Side-chain replacements in a nanobody against an aminoacyl carrier protein

The target was an aminoacyl carrier protein from an unclassified Streptomyces, possibly a single domain of it. Its site spanned helices and adjoining loops, where hydrophobic side chains lay among charged and polar ones.

Target sequence: MPYRGSVDEIMRSVAEAVRHHSARADAPASLPDADAPLKEAGLDSLALVGLLSHLEEHFAVFFPDRMLTRETFHSVRTVAEAVRELRGEG

Starting nanobody sequence: QVQLVESGGGLVQPGGSLRLSCAASGFTVSDYRVGWFRQDPGKEREFVAALPWSGDYAAYADSVKGRFTISRDNAKNTLYLQMNNPKPEDTAVYYCARLDPRVVDGLFGPKNYWGQGTQVTVSS

Co-folded model of the target and the binder:
Amino acid sequence: MPYRGSVDEIMRSVAEAVRHHSARADAPASLPDADAPLKEAGLDSLALVGLLSHLEEHFAVFFPDRMLTRETFHSVRTVAEAVRELRGEG
Amino acid sequence: QVQLVESGGGLVQPGGSLRLSCAASGFTVSDYRVGWFRQDPGKEREFVAALPWSGDYAAYADSVKGRFTISRDNAKNTLYLQMNNPKPEDTAVYYCARLDPRVVDGLFGPKNYWGQGTQVTVSS
Repeated sequence: MPYRGSVDEIMRSVAEAVRHHSARADAPASLPDADAPLKEAGLDSLALVGLLSHLEEHFAVFFPDRMLTRETFHSVRTVAEAVRELRGEG
Repeated sequence: QVQLVESGGGLVQPGGSLRLSCAASGFTVSDYRVGWFRQDPGKEREFVAALPWSGDYAAYADSVKGRFTISRDNAKNTLYLQMNNPKPEDTAVYYCARLDPRVVDGLFGPKNYWGQGTQVTVSS
């Protein structure tokens, strides 16, 4: 039952979403590194909008316009931090 | 052409209820990220409630959770905000919106479509 990875549950779910929406030419088998820039993950404009939709549905949150920034969507870690803030989790 | 027309605003007593409507045309409400915002004069528009693309879960500002309900009627292509137990601080112009996040030059830049707004006044 317990998950054994070093990535917490929110970060793992974000990483899976990023992998899912990554460039189609070479779908990666492994999860992206938590601190790697998302711009290097092969996410084009449509994929980034799809990622946003995926995250809002999966976590039942709404990203306000102030969070729709390059800073928030810099890496898996920064997205996960934003999700944690939106869910009110300490 | 995308159009959003709000209606149903007016004067309401604290503890009463009011339902706002947003008739949409030029797009199908169930296919888009949609929501309600409100604005006091001289302030930025404040998020109230939204439906993600799926519509299976609604998101709310903390100040309205448990009192307001966002919903839609796909047959009427209309978005609703049910305002129960309103408080004087809920007094504002309410706007419905289609919330289109876009990526231009590697940046998210929401291109939102707004209605004209409907005034809600909560008397004391």

All structures and binding effects described here were computed, and none was measured. Residues are numbered sequentially along each chain, not by an antibody scheme. Each design was made from, and compared with, the best sequence so far, called the parent sequence. Replacements were always in the binder, whose three main binding loops are CDR1, CDR2 and CDR3.

Design 1 changed R to Y at position 33 in CDR1 and W to Q at position 53 in CDR2. R33 had formed a salt bridge with target E56, rested against target F62 and hydrogen-bonded to the backbone of target F63. W53 had covered target L52 and S53. In short, predicted binding was worse. The variant could not be placed reliably on the target, so its contacts were unknown, but losing a charge pair and a large ring was a plausible cause.

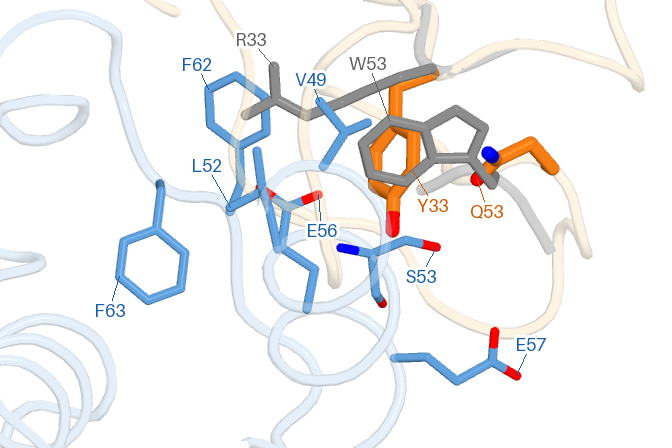
R to Y at 33 and W to Q at 53, overlaid on the parent's pose near target L52, S53, E56 and F62, with old side chains gray, new ones orange and target residues blue. Only one of the repeated predictions is pictured each time, with dashes for its possible hydrogen bonds; the description keeps to bonds found in a majority of the models.

Design 2 changed R to S at position 33, W to R at 53, D to S at 56 in CDR2 and P to E at 101 in CDR3. R33 and W53 had the contacts just described, D56 had no lasting partner, and P101 had touched target L52. This variant was predicted to lose affinity. No dependable binding geometry emerged. The missing salt bridge or the new charges beside a leucine could have contributed.

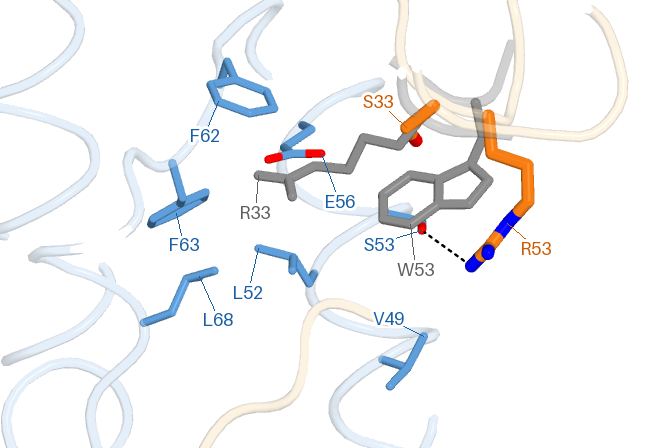
R to S at 33 and W to R at 53, with target L52, S53, E56 and F62.

Design 3 changed R to P at position 33 and D to N at 105 in CDR3. R33 had paired with target E56, while D105 had only grazed target R70. Against the parent sequence, computed affinity was lower. The arrangement of the complex was uncertain. Proline lacks arginine's charge and restricts the backbone, which made it the likelier culprit, though it was not tested alone.

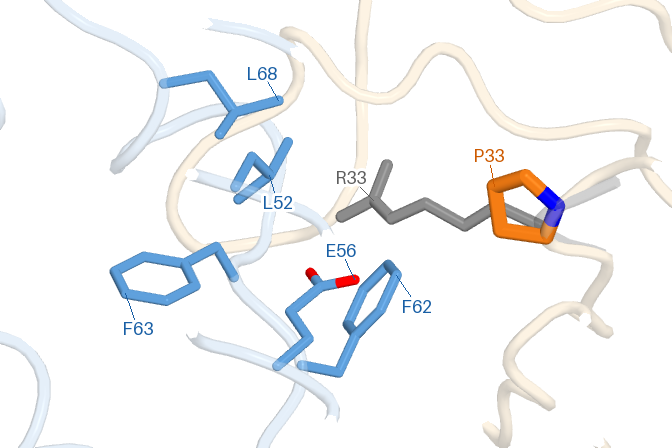
R to P at 33, overlaid on the parent's pose near target E56, F62 and F63.

Design 4 made one replacement, L to D at position 99 in CDR3, where leucine had lain against target F62. The model indicated impaired binding. It gave no trustworthy placement, but a short, negative side chain probably suited neither that aromatic ring nor the acidic target E56 nearby.

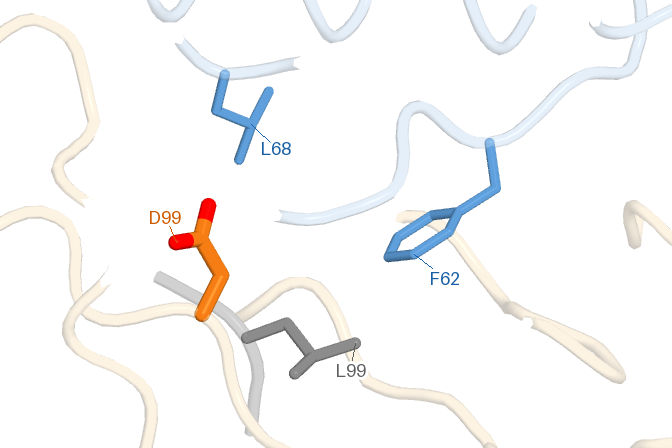
L to D at 99, with target F62 and L68.

Design 5 changed R to F at position 33, A to T at 50 and S to G at 54 in CDR2, and P to L at 110 in CDR3. R33 and A50 had both met target F62, S54 had hydrogen-bonded to target E57, and P110 had contacted target D65 and L68. The prediction, in brief, was weaker binding. With the complex unresolved, blame could not be assigned, although phenylalanine could not have kept the salt bridge to target E56.

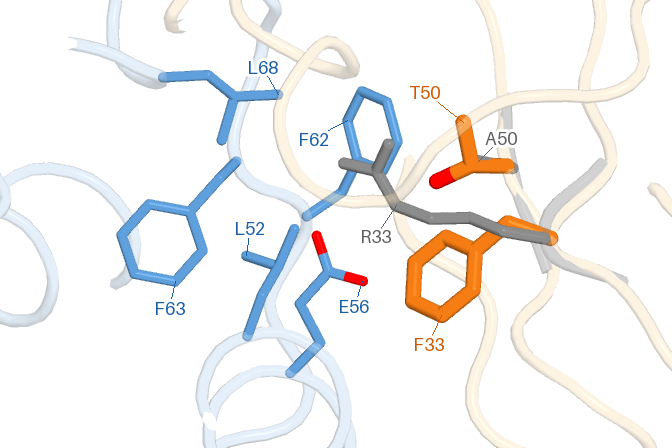
R to F at 33 and A to T at 50, overlaid on the parent's pose near target E56 and F62.

Design 6 changed L to I at position 107 in CDR3, where leucine had leaned on target R70. The variant gained predicted affinity. I107 leaned on the same arginine, so the contacts did not explain the gain. Branching closer to the backbone may have steadied the loop or adjusted its fit. This design became the parent sequence.

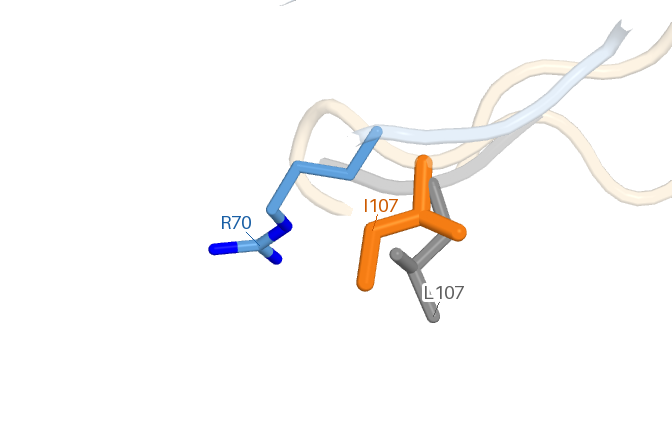
L to I at 107, with target R70.

Design 7 changed Y to S at position 57 in CDR2 and P to V at 101. Y57 had rested against target E57 and A60, and P101 against target L52. Relative to the parent sequence, modelled affinity was far higher. S57 kept both neighbors and added hydrogen bonds to the side chain and backbone of target E57, which binder P52 and D56 now also engaged. V101 reached target L68 as well as L52, while some contacts of binder F108 and P110 shifted or lapsed. The small serine may have let CDR2 approach more closely, and valine may have filled the hydrophobic patch better. Their shares could not be separated, and both were carried forward.

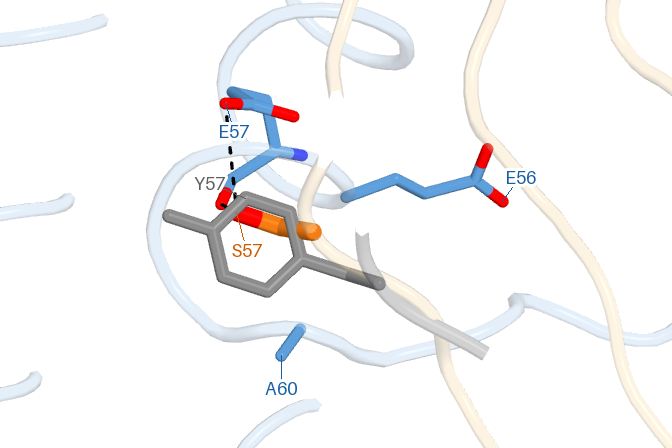
Y to S at 57, with target E56, E57 and A60.

Design 8 changed R to Y at position 33, W to H at 53, L to M at 99 and N to Y at 112 in CDR3. R33 had paired with target E56, W53 had covered target V49, L52 and S53, L99 had touched target F62, and N112 had hydrogen-bonded to target D65. The calculation returned severely impaired binding. No convincing complex was found. Removal of R33 was again a suspect, but any of the four could have contributed.

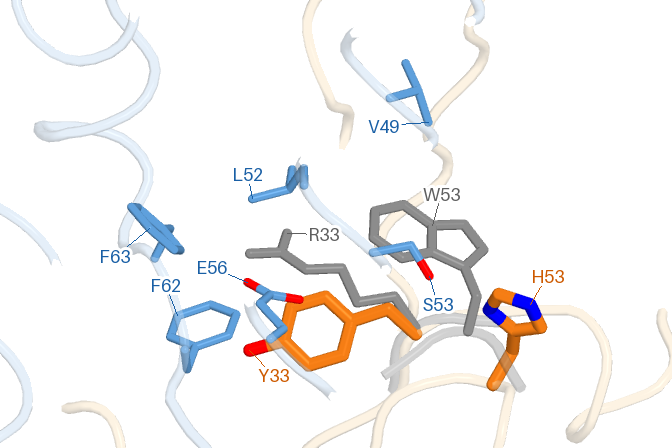
R to Y at 33 and W to H at 53, overlaid on the parent's pose near target V49, L52, E56 and F62.

Design 9 changed P to A at position 52 in CDR2 and, in CDR3, L to R at 99, G to Q at 109 and N to Y at 112. P52 had contacted target E57, L99 target F62 and N112 target D65, while G109 had no regular partner. Put simply, better binding was predicted. R99 stayed against target F62, formed its own salt bridge with target E56 and took over the bond to the target F63 backbone from R33, which turned to the backbone of target V61. Y112 kept the hydrogen bond to target D65 and added packing against it. A52 only brushed target E57, Q109 stayed free, and W53 left target L52.

Arginine at 99 plausibly offered a hydrocarbon stem for the ring and a positive tip for the acid, which would also fit the result with aspartate there. It was not isolated, however, and all four replacements entered the parent sequence.

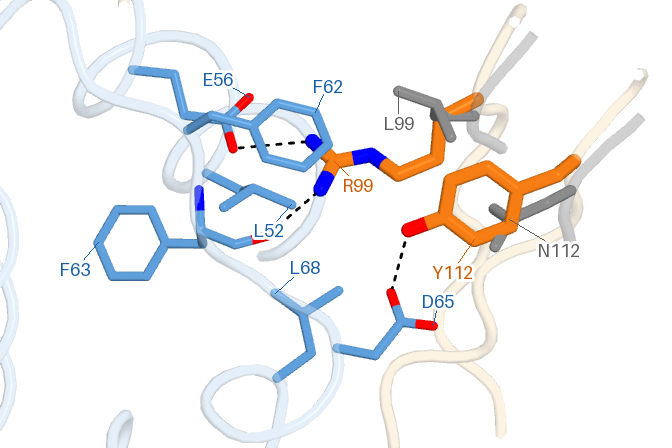
L to R at 99 and N to Y at 112, with target E56, F62, F63 and D65.

Design 10 changed G to S at position 55 in CDR2 and R to S at 102 in CDR3. G55 had made no persistent contact, and R102 had skimmed target V49. The variant was expected to keep its affinity. S55 hydrogen-bonded to target E57, but W53 and S54 lost their bonds to it, suggesting an even exchange. S102 remained peripheral, and neither replacement was kept.

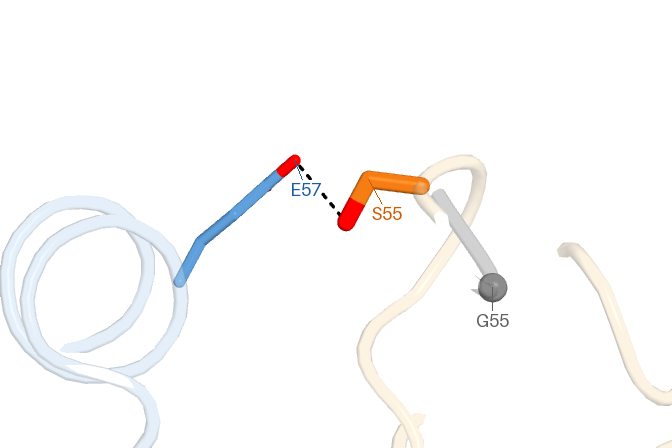
G to S at 55, with target E57.

Design 11 changed F to V at position 108 in CDR3, where the ring had sat among target L48, L52, L68 and F73. Predicted affinity was similar to that of the parent sequence. V108 retained these partners except target L52, which binder V101 still touched. A smaller hydrophobic side chain apparently sufficed, but the parent kept F108.

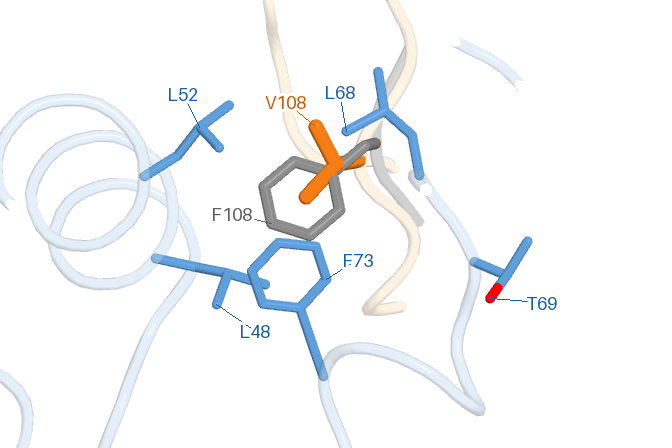
F to V at 108, with target L48, L52, L68 and F73.

Design 12 changed R to K at position 33, A to S at 59 in CDR2, I to V at 107 and P to E at 110. R33 had engaged target E56, V61 and F62, and A59 the latter two. I107 had met target R70, and P110 target D65 and L68. The model pointed to poorer binding. K33 preserved the salt bridge but not the backbone bond to target V61, S59 lost target F62, and V107 scarcely reached target R70. E110 also put a negative charge beside target D65, so repulsion may have compounded several small losses.

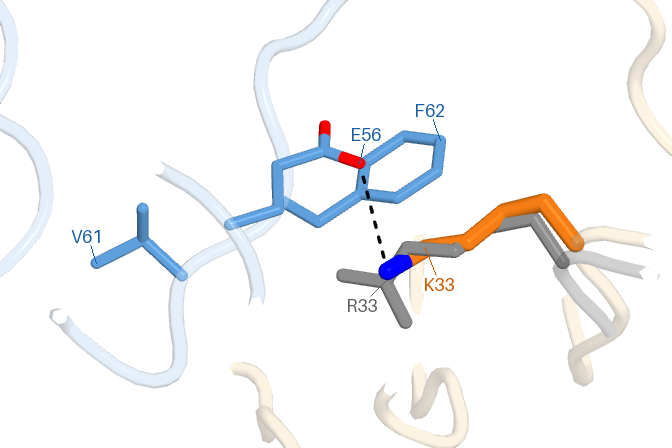
R to K at 33, with target E56, V61 and F62.

Design 13 changed R to W at position 33 and Y to D at 112. Both old residues had bonded to acids, R33 to target E56 and Y112 to target D65. The upshot was much worse predicted binding. W33 still touched target F62 and hydrogen-bonded to target E56, but made no salt bridge, while D112 sat near the like charge of target D65. Both replacements probably worsened the match to this acidic surface.

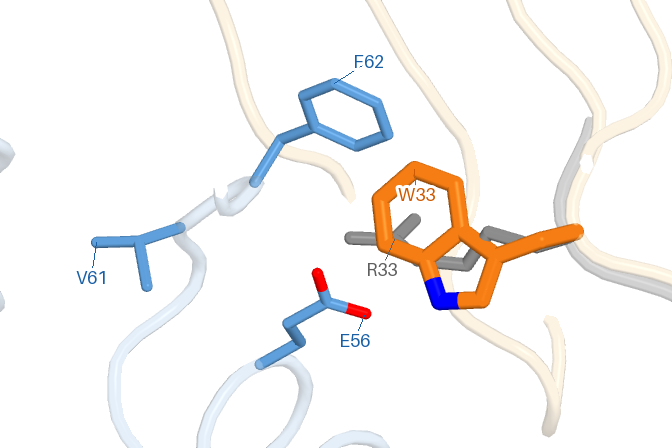
R to W at 33, with target E56, V61 and F62.

Design 14 changed W to P at position 53 and S to G at 54. W53 had lain against target S53, and both its backbone and binder S54 had hydrogen-bonded to target E57. The variant held its computed affinity. Neither new residue kept a stable contact, but binder A52 and S57 engaged target E57, perhaps compensating. The parent sequence was unchanged.

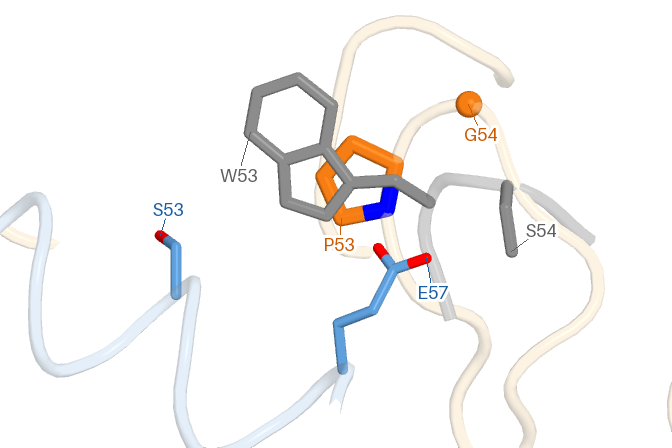
W to P at 53 and S to G at 54, with target S53 and E57.

Design 15 changed W to Q at position 53 and S to Y at 54, the same pair that had faced target S53 and E57. Compared with the parent sequence, modelled affinity was about equal. Q53 hydrogen-bonded to target S53, Y54 found no steady partner, and binder A52 and S57 again took up target E57. Tryptophan thus seemed dispensable in this parent, although neither replacement was adopted.

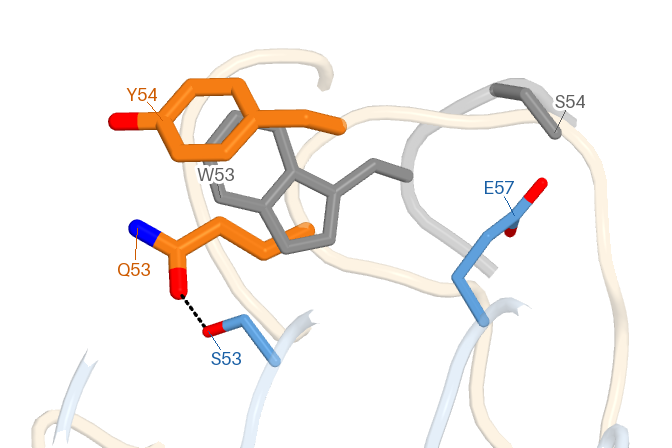
W to Q at 53 and S to Y at 54, with target S53 and E57.

Design 16 changed R to L at position 33, S to R at 54, R to L at 99 and P to S at 110. Both arginines had paired with target E56, S54 had bonded to target E57, and P110 had touched target D65 and L68. The model reported greatly weakened binding. Both leucines still met target F62, but the salt bridges and backbone bonds were gone. R54 made no lasting contact, and S110 hydrogen-bonded to target D65 while losing target L68. Hydrophobic contact alone probably could not stand in for the arginines, though the other replacements may also have mattered.

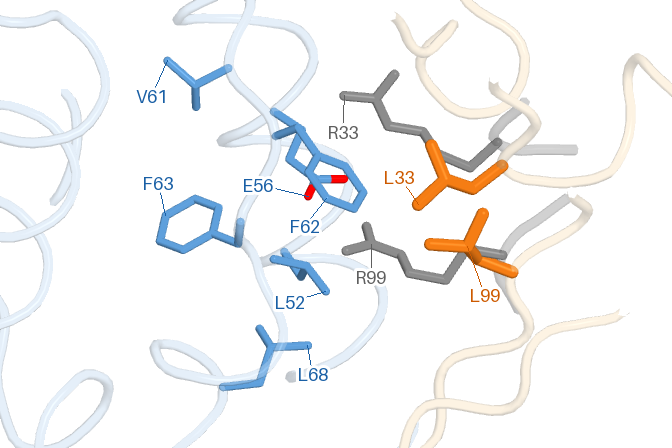
R to L at both 33 and 99, with target E56, V61, F62 and F63.

The best overall was design 9, predicted to bind far better than the starting nanobody. It carried A52, S57, R99, V101, I107, Q109 and Y112.

Final sequence: QVQLVESGGGLVQPGGSLRLSCAASGFTVSDYRVGWFRQDPGKEREFVAALAWSGDSAAYADSVKGRFTISRDNAKNTLYLQMNNPKPEDTAVYYCARRDVRVVDGIFQPKYYWGQGTQVTVSS

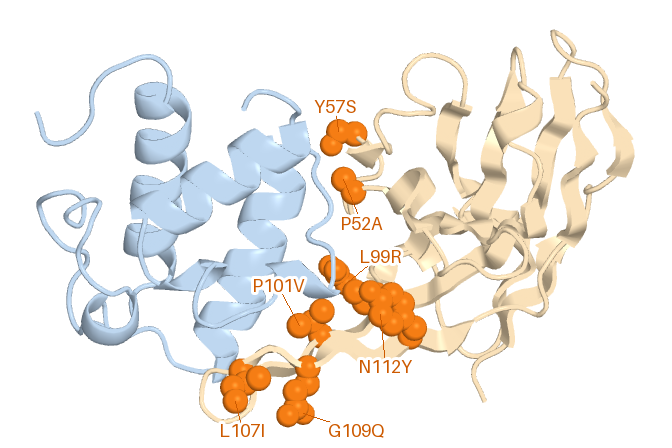
The whole final complex, with the target pale blue, the binder pale orange and side chains that differ from the start as orange spheres.

For this target, the predictions favored arginines at binder positions 33 and 99, each combining a salt bridge to target E56, contact with target F62 and a hydrogen bond to the target backbone. Binder F37, F47, A50 and A59 completed the nonpolar surroundings of that ring. They also favored hydrophobic CDR3 residues at 101, 103 and 108 over the patch of target L48, V49, L52, L68 and F73, with either phenylalanine or valine serving at 108. Isoleucine at 107, beside target R70, was the only gain traced to a single replacement.

Near target E57, the favored designs had a small, polar serine at binder position 57, while positions 53 to 55 tolerated variety when other CDR2 residues could supply hydrogen bonds. Near target D65, they had uncharged P110 and Y112. The predictions argued against acidic side chains at binder positions 99, 110 and 112, and against giving up R33: every design without it fared worse, although each also carried other replacements.